# Fitting a minibinder to chorismate mutase

How can a small protein cover exposed hydrophobic side chains while also accommodating the polar and charged groups beside them? This site on chorismate mutase from Thermotogae, built largely of beta strands, poses that problem to a 66-residue minibinder.

Target sequence: MKAIRGATSIEKDCQEEIRDSVIELMEEIFSRNEITELHSVIFTVTNDITSYNPATAFRKVFNQSDVALLCLYEASFENSPGGIIRVLLHCESETKNFVYLRRAKNLRPDKVQAGDSKA

Starting binder: GQTVSLEPKSVAELIDALEEIVEQHMENGPVDVIEVSWEPEDEDLEEIAAFLQQAFRNNGIELRIH

Structure prediction before any mutation:
Amino acid sequence: MKAIRGATSIEKDCQEEIRDSVIELMEEIFSRNEITELHSVIFTVTNDITSYNPATAFRKVFNQSDVALLCLYEASFENSPGGIIRVLLHCESETKNFVYLRRAKNLRPDKVQAGDSKA
Amino acid sequence: GQTVSLEPKSVAELIDALEEIVEQHMENGPVDVIEVSWEPEDEDLEEIAAFLQQAFRNNGIELRIH
Repeated sequence: MKAIRGATSIEKDCQEEIRDSVIELMEEIFSRNEITELHSVIFTVTNDITSYNPATAFRKVFNQSDVALLCLYEASFENSPGGIIRVLLHCESETKNFVYLRRAKNLRPDKVQAGDSKA
Repeated sequence: GQTVSLEPKSVAELIDALEEIVEQHMENGPVDVIEVSWEPEDEDLEEIAAFLQQAFRNNGIELRIH
């Protein structure tokens, strides 16, 4: 059993872009990993993503009826990157290759901590 | 706020229960703490637990896994 991470970004808060970004991210994760069974998928989104739930997009496109799904908001502050969708898969896989696409390639712990300083 | 206790038998059962609590948090008032009686048995399960704890903390909910 493996925990596999990924993330991507969107530029417009709309259903089509959220769906397309989830498809792109999940297809790349499935392409880079030998996943034989998917148990659960956890999404987080920055709070500027309000128009469509990425978990709904995933279920409709990938038709995964038995997969446990959860979506939560990530805290966003003035200097935090916006439009971020993160994912964590719990699966049976021979590999554990993480996938970061688009602006998500630039994710850093210090950017998350910089957001916390406004609290 | 409220404290909720869970005793899941699997990660999938835990995730389903957490999703329901998130919906209740929206409808029935804030949940502050979720106590989970679940022992991650390997490094990948520990990573999932840590990810969940961080994600819930970002939403104002402390997830305690024992």

All structures and binding changes here are computed predictions, not laboratory measurements. Each variant adds swaps to the best binder so far, called the reference, and is compared with it.

## A12->M and E47->Q

Problem: What happens with A12->M in binder helix 1 and E47->Q in helix 2?

Solution: Predicted binding is essentially unchanged, so the starting design remains the reference. Neither binder is placed reliably on the target, leaving no contacts from which to judge the added bulk or lost charge.

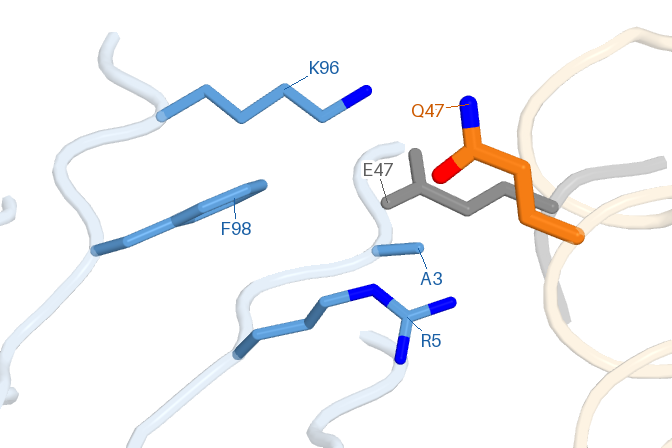
E47->Q near target A3, R5, K96 and F98, with the old side chain gray, the new one orange and target residues blue. Each close-up shows one of several predicted models, with close polar atoms joined by dashes; the description keeps to bonds found in a majority of the models.

## I48->R

Problem: Does I48->R, which puts a positive charge in helix 2, help?

Solution: It is predicted to impair binding and is dropped. Arginine may suit this hydrophobic position poorly, but with both poses uncertain, that is only a guess.

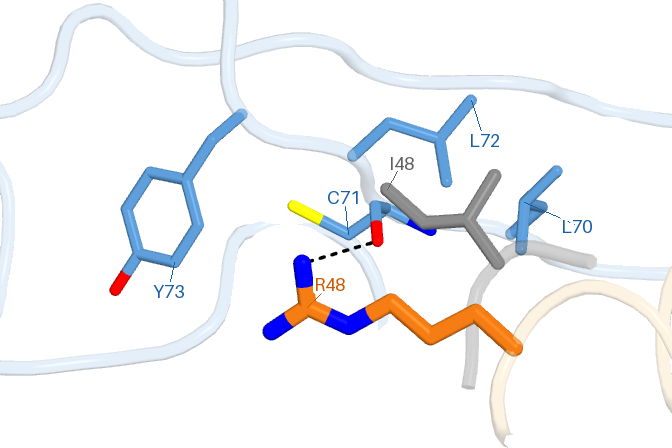
I48->R, with the old binder laid onto the new pose, near target L70, C71, L72 and Y73.

## E19->D and I48->V

Problem: What follows from shortening a side chain in each helix with E19->D and I48->V?

Solution: Predicted binding is stronger, and this variant becomes the reference. A credible pose emerges, with binder D19 against target L70 and binder V48 against target H90. Shorter side chains may let the helices settle onto the strands, though neither swap can be credited alone.

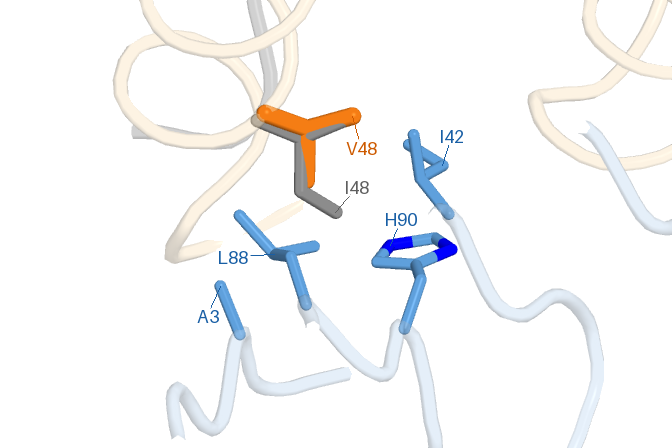
I48->V beside target A3, I42, L88 and H90.

## I15->V

Problem: How does trimming a methyl group from helix 1 with I15->V fare?

Solution: The swap is computed to be favorable and is kept. Like isoleucine, valine touches target I42, A68 and L69, but it trades target L70 for S40. Binder D16 also reaches target A68, suggesting that the helix seats differently with less bulk.

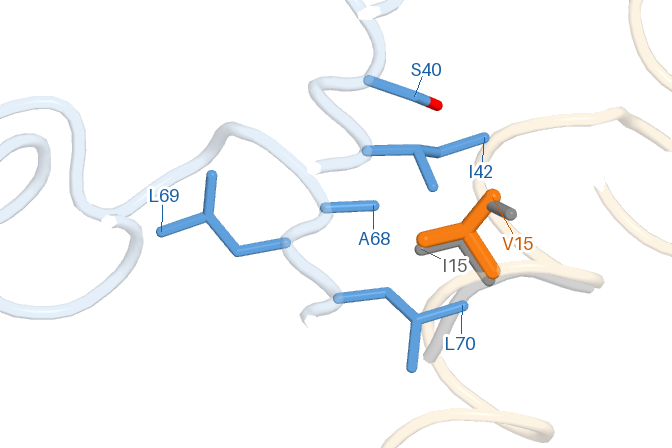
I15->V among target S40, I42, A68, L69 and L70.

## E47->D and N58->A

Problem: What do E47->D and N58->A, both in helix 2, do together?

Solution: They are predicted to strengthen binding and carry forward. The shorter acid keeps the salt bridge to target R5 and contact with A3, but loses the bridge to K96. Alanine, like asparagine, meets target E74 and A75. Binder F51 gains contact with target R5, so better packing may outweigh the lost bridge.

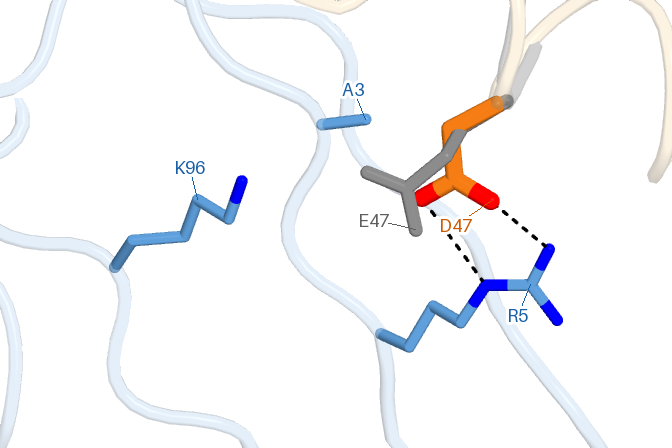
E47->D with target A3, R5 and K96.

## I65->F

Problem: What is the effect of I65->F, an aromatic swap in binder strand 3?

Solution: It is predicted to be advantageous and joins the reference. Neither residue consistently touches the target, so contacts do not explain the gain. An effect on the binder's own fold is possible.

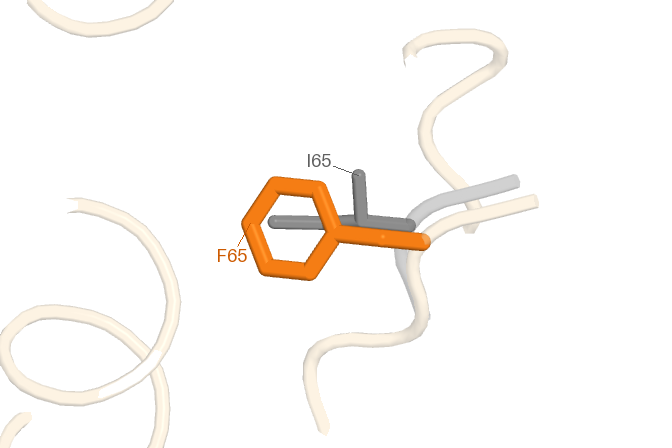
I65->F, with no target residue close enough to draw.

## F51->K and L52->R

Problem: How does helix 2 respond to the positive charges of F51->K and L52->R?

Solution: The pair is predicted to be severely damaging and is discarded. In the reference, binder F51 lies against target R5, I42, T44, V87 and L88, and binder L52 against target I42. The variant has no dependable pose, plausibly because burying charges on this largely hydrophobic patch, beside an arginine, is costly.

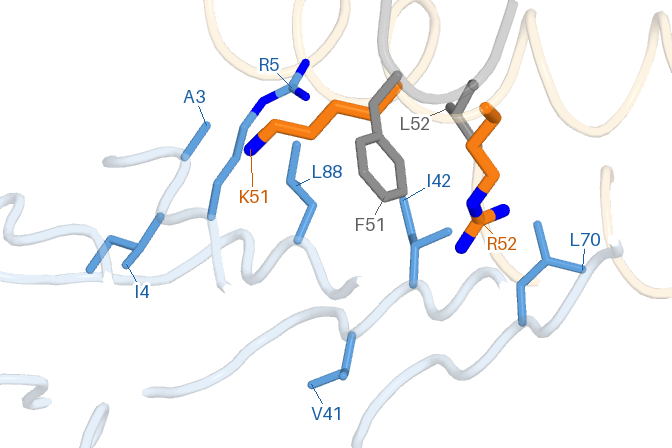
F51->K and L52->R, laid onto the earlier design's pose, near target residues including R5, I42, L70 and L88.

## P30->R and F51->W

Problem: What about P30->R in a binder loop, with a larger ring from F51->W?

Solution: Predicted binding is far weaker, and the reference stands. Tryptophan retains target I42, T44 and L88 but loses R5 and V87. Binder D44 loses its hydrogen bond to target A3, and binder D47 its salt bridge to target R5. The ring may displace the helix, although removing proline could also matter despite that position's lack of stable target contact.

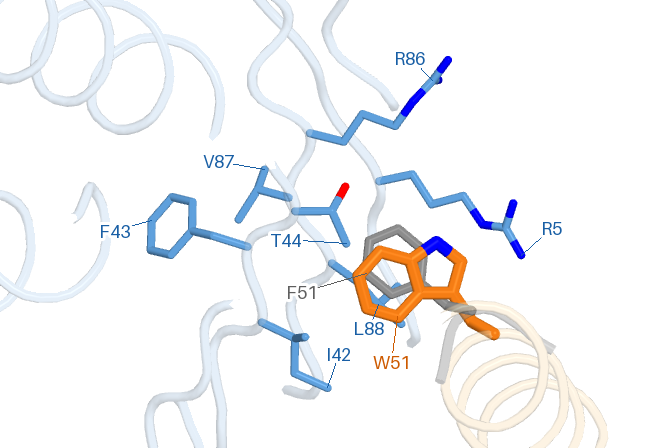
F51->W amid target residues including R5, I42, T44, V87 and L88.

## M26->A

Problem: Does cutting back a helix 1 side chain with M26->A matter?

Solution: The swap is predicted to be tolerated, without clear gain, and is not adopted. Neither side chain makes lasting target contact, which fits the neutral result.

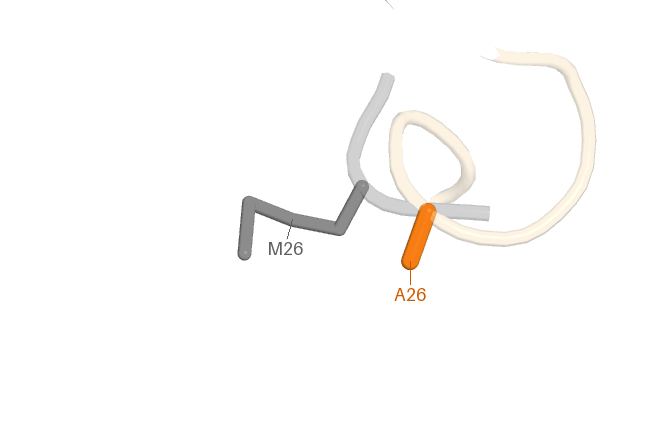
M26->A, with no target residue within drawing range.

## D16->L and N59->Y

Problem: What comes of adding hydrophobic surface through D16->L and N59->Y?

Solution: Predicted binding stays about level, so the reference is retained. Leucine touches target A68 as aspartate does. Tyrosine preserves contact with target L72 and the hydrogen bond to target Y73's backbone, and adds packing against Y73. Other contacts form, but binder V22 leaves target L72 and binder F56 leaves target L70, so gains and losses may cancel.

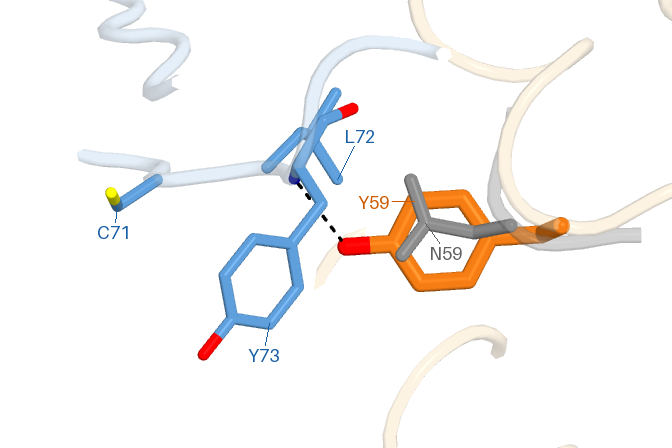
N59->Y alongside target C71, L72 and Y73.

## D47->E and V48->I

Problem: What if D47->E and V48->I restore these starting residues?

Solution: The combination is computed to be unfavorable and is set aside. Glutamate adds packing against target A3 and R5 and a salt bridge to K96, while isoleucine reaches target A3 and L88 as well as H90. These additions do not explain the decline, and they show that more contact need not mean a better fit.

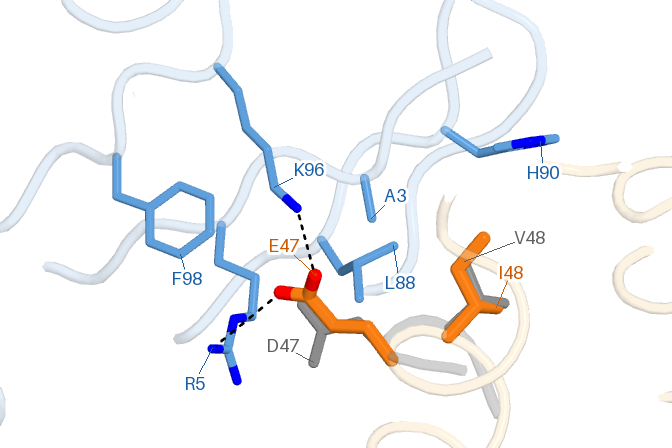
D47->E and V48->I near target A3, R5, L88, H90, K96 and F98.

## D19->G and D47->S

Problem: How does removing acids with D19->G and D47->S play out?

Solution: It is predicted to weaken binding greatly, so both aspartates stay. Glycine only grazes target L70, and binder V15 trades target L69 for S40. Serine hydrogen-bonds to target R5 but cannot form the salt bridge. Lost charge pairing, lost packing and glycine's tendency to loosen helices could each contribute.

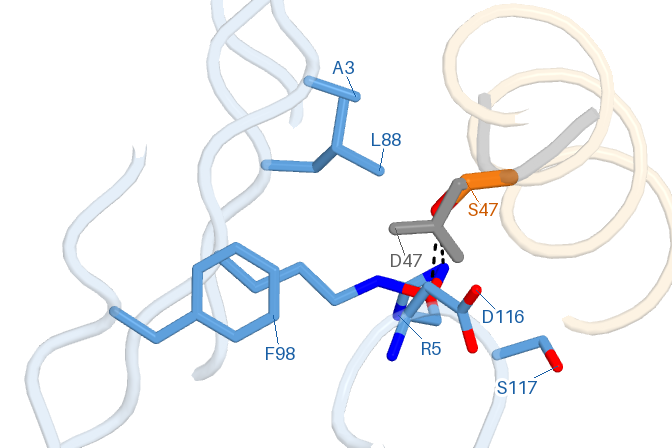
D47->S with target residues including A3, R5, L88 and F98.

## V22->A

Problem: What does V22->A in helix 1 do?

Solution: It is predicted to impair binding, and the reference keeps valine. Valine rests against target L72, whereas alanine holds no steady contact, and binder D16 also loses target A68. Reduced packing may be the cost in this sequence context.

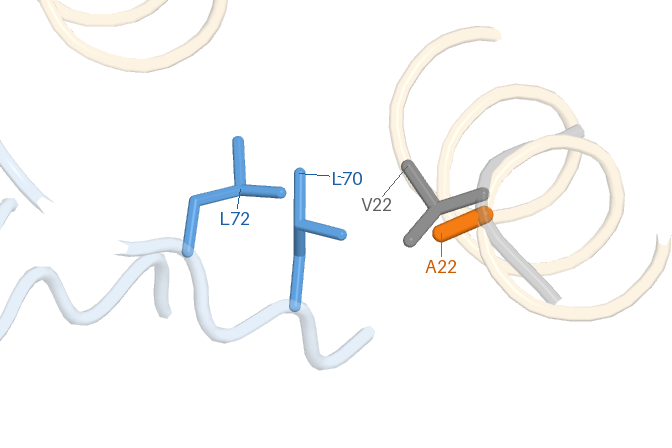
V22->A near target L70 and L72.

## V11->H and L45->Q

Problem: How do the polar swaps V11->H in helix 1 and L45->Q in helix 2 fare?

Solution: They are computed to be strongly unfavorable and are not kept. Histidine maintains valine's contact with target H90 and adds hydrogen bonds to target S40 and H90, while glutamine loses leucine's faint touch on H90. The new bonds may not repay burying a larger polar group, though neither swap is tested alone.

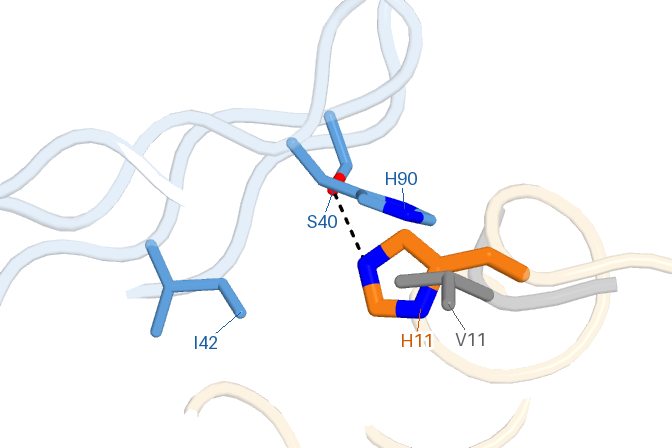
V11->H beside target S40, I42 and H90.

## V22->A, V36->A and L45->E

Problem: What happens when V22->A comes with V36->A in strand 2 and L45->E in helix 2?

Solution: Together they are predicted to improve binding, making a new reference. Binder A22 only brushes target L70 and L72, binder E45 skims target H90 as leucine does, and binder position 36 stays off the interface. Contacts leave the gain unexplained. Since V22->A alone is computed to be unfavorable, its companions apparently offset or alter its effect.

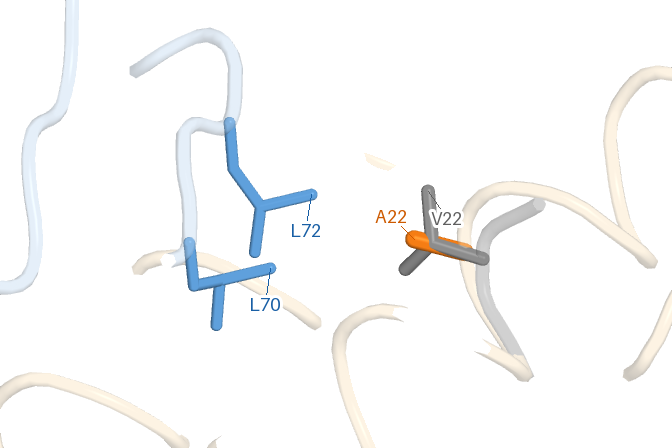
V22->A with target L70 and L72.

## D44->Y

Problem: What results from D44->Y, exchanging an acid for an aromatic ring in helix 2?

Solution: Predicted binding is much weaker, and the swap is rejected. Aspartate nestles against target M1, K2 and A3, hydrogen-bonds to the A3 backbone and forms a salt bridge with target K96. With tyrosine the pose becomes uncertain, suggesting that a bulky neutral ring cannot replace this compact anchor.

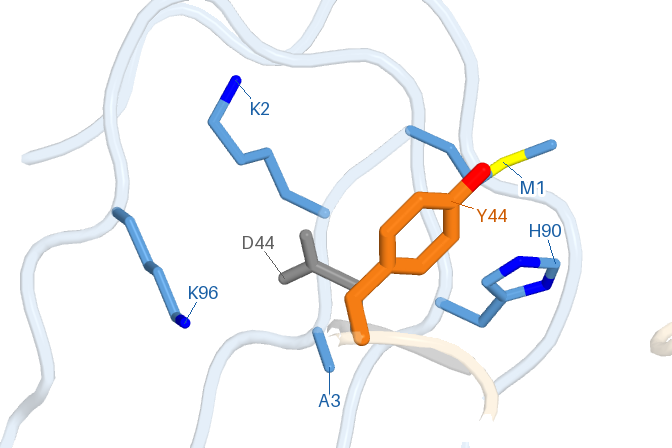
D44->Y near target M1, K2, A3, H90 and K96.

## What the target wants

The best design carries I15->V, E19->D, V22->A, V36->A, L45->E, E47->D, I48->V, N58->A and I65->F. Its interface is confidently modelled, and its predicted binding is far stronger than the starting design's.

Final binder: GQTVSLEPKSVAELVDALDEIAEQHMENGPVDVIEASWEPEDEDEEDVAAFLQQAFRANGIELRFH

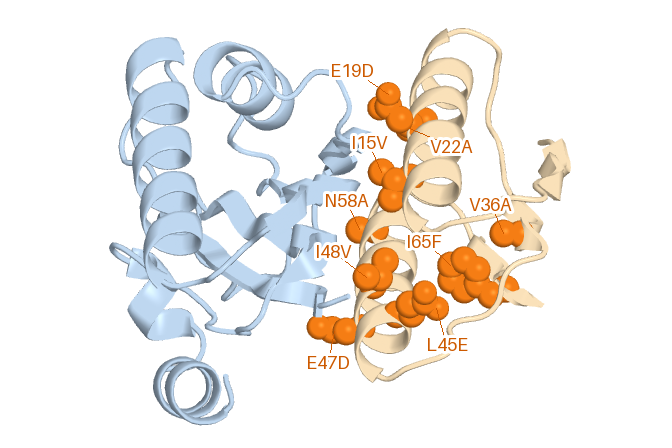
The final complex, with the target pale blue, the binder pale orange and side chains that differ from the start as orange spheres.

The predictions favor a hydrophobic center, with binder F51 and L52 on the patch around target I42, and binder A55 and F56 against target L72. Beside it, they favor short acids, pairing binder D44 with target K96 and binder D47 with target R5. At the other end of helix 2, binder A58 meets target E74 and A75, and binder N59 hydrogen-bonds to the backbone of target Y73.

Elsewhere they favor modest side chains: valines at binder positions 11 and 48 against target H90, valine at 15 against target I42, A68 and L69, and aspartate at 19 against target L70.

They disfavor tyrosine at binder position 44. Judging from combined swaps, it is also best to avoid positive charge at 51 and 52, tryptophan at 51, histidine at 11, and removing the acids at 19 and 47 together. Here the predictions reward well-fitted side chains more consistently than added contacts.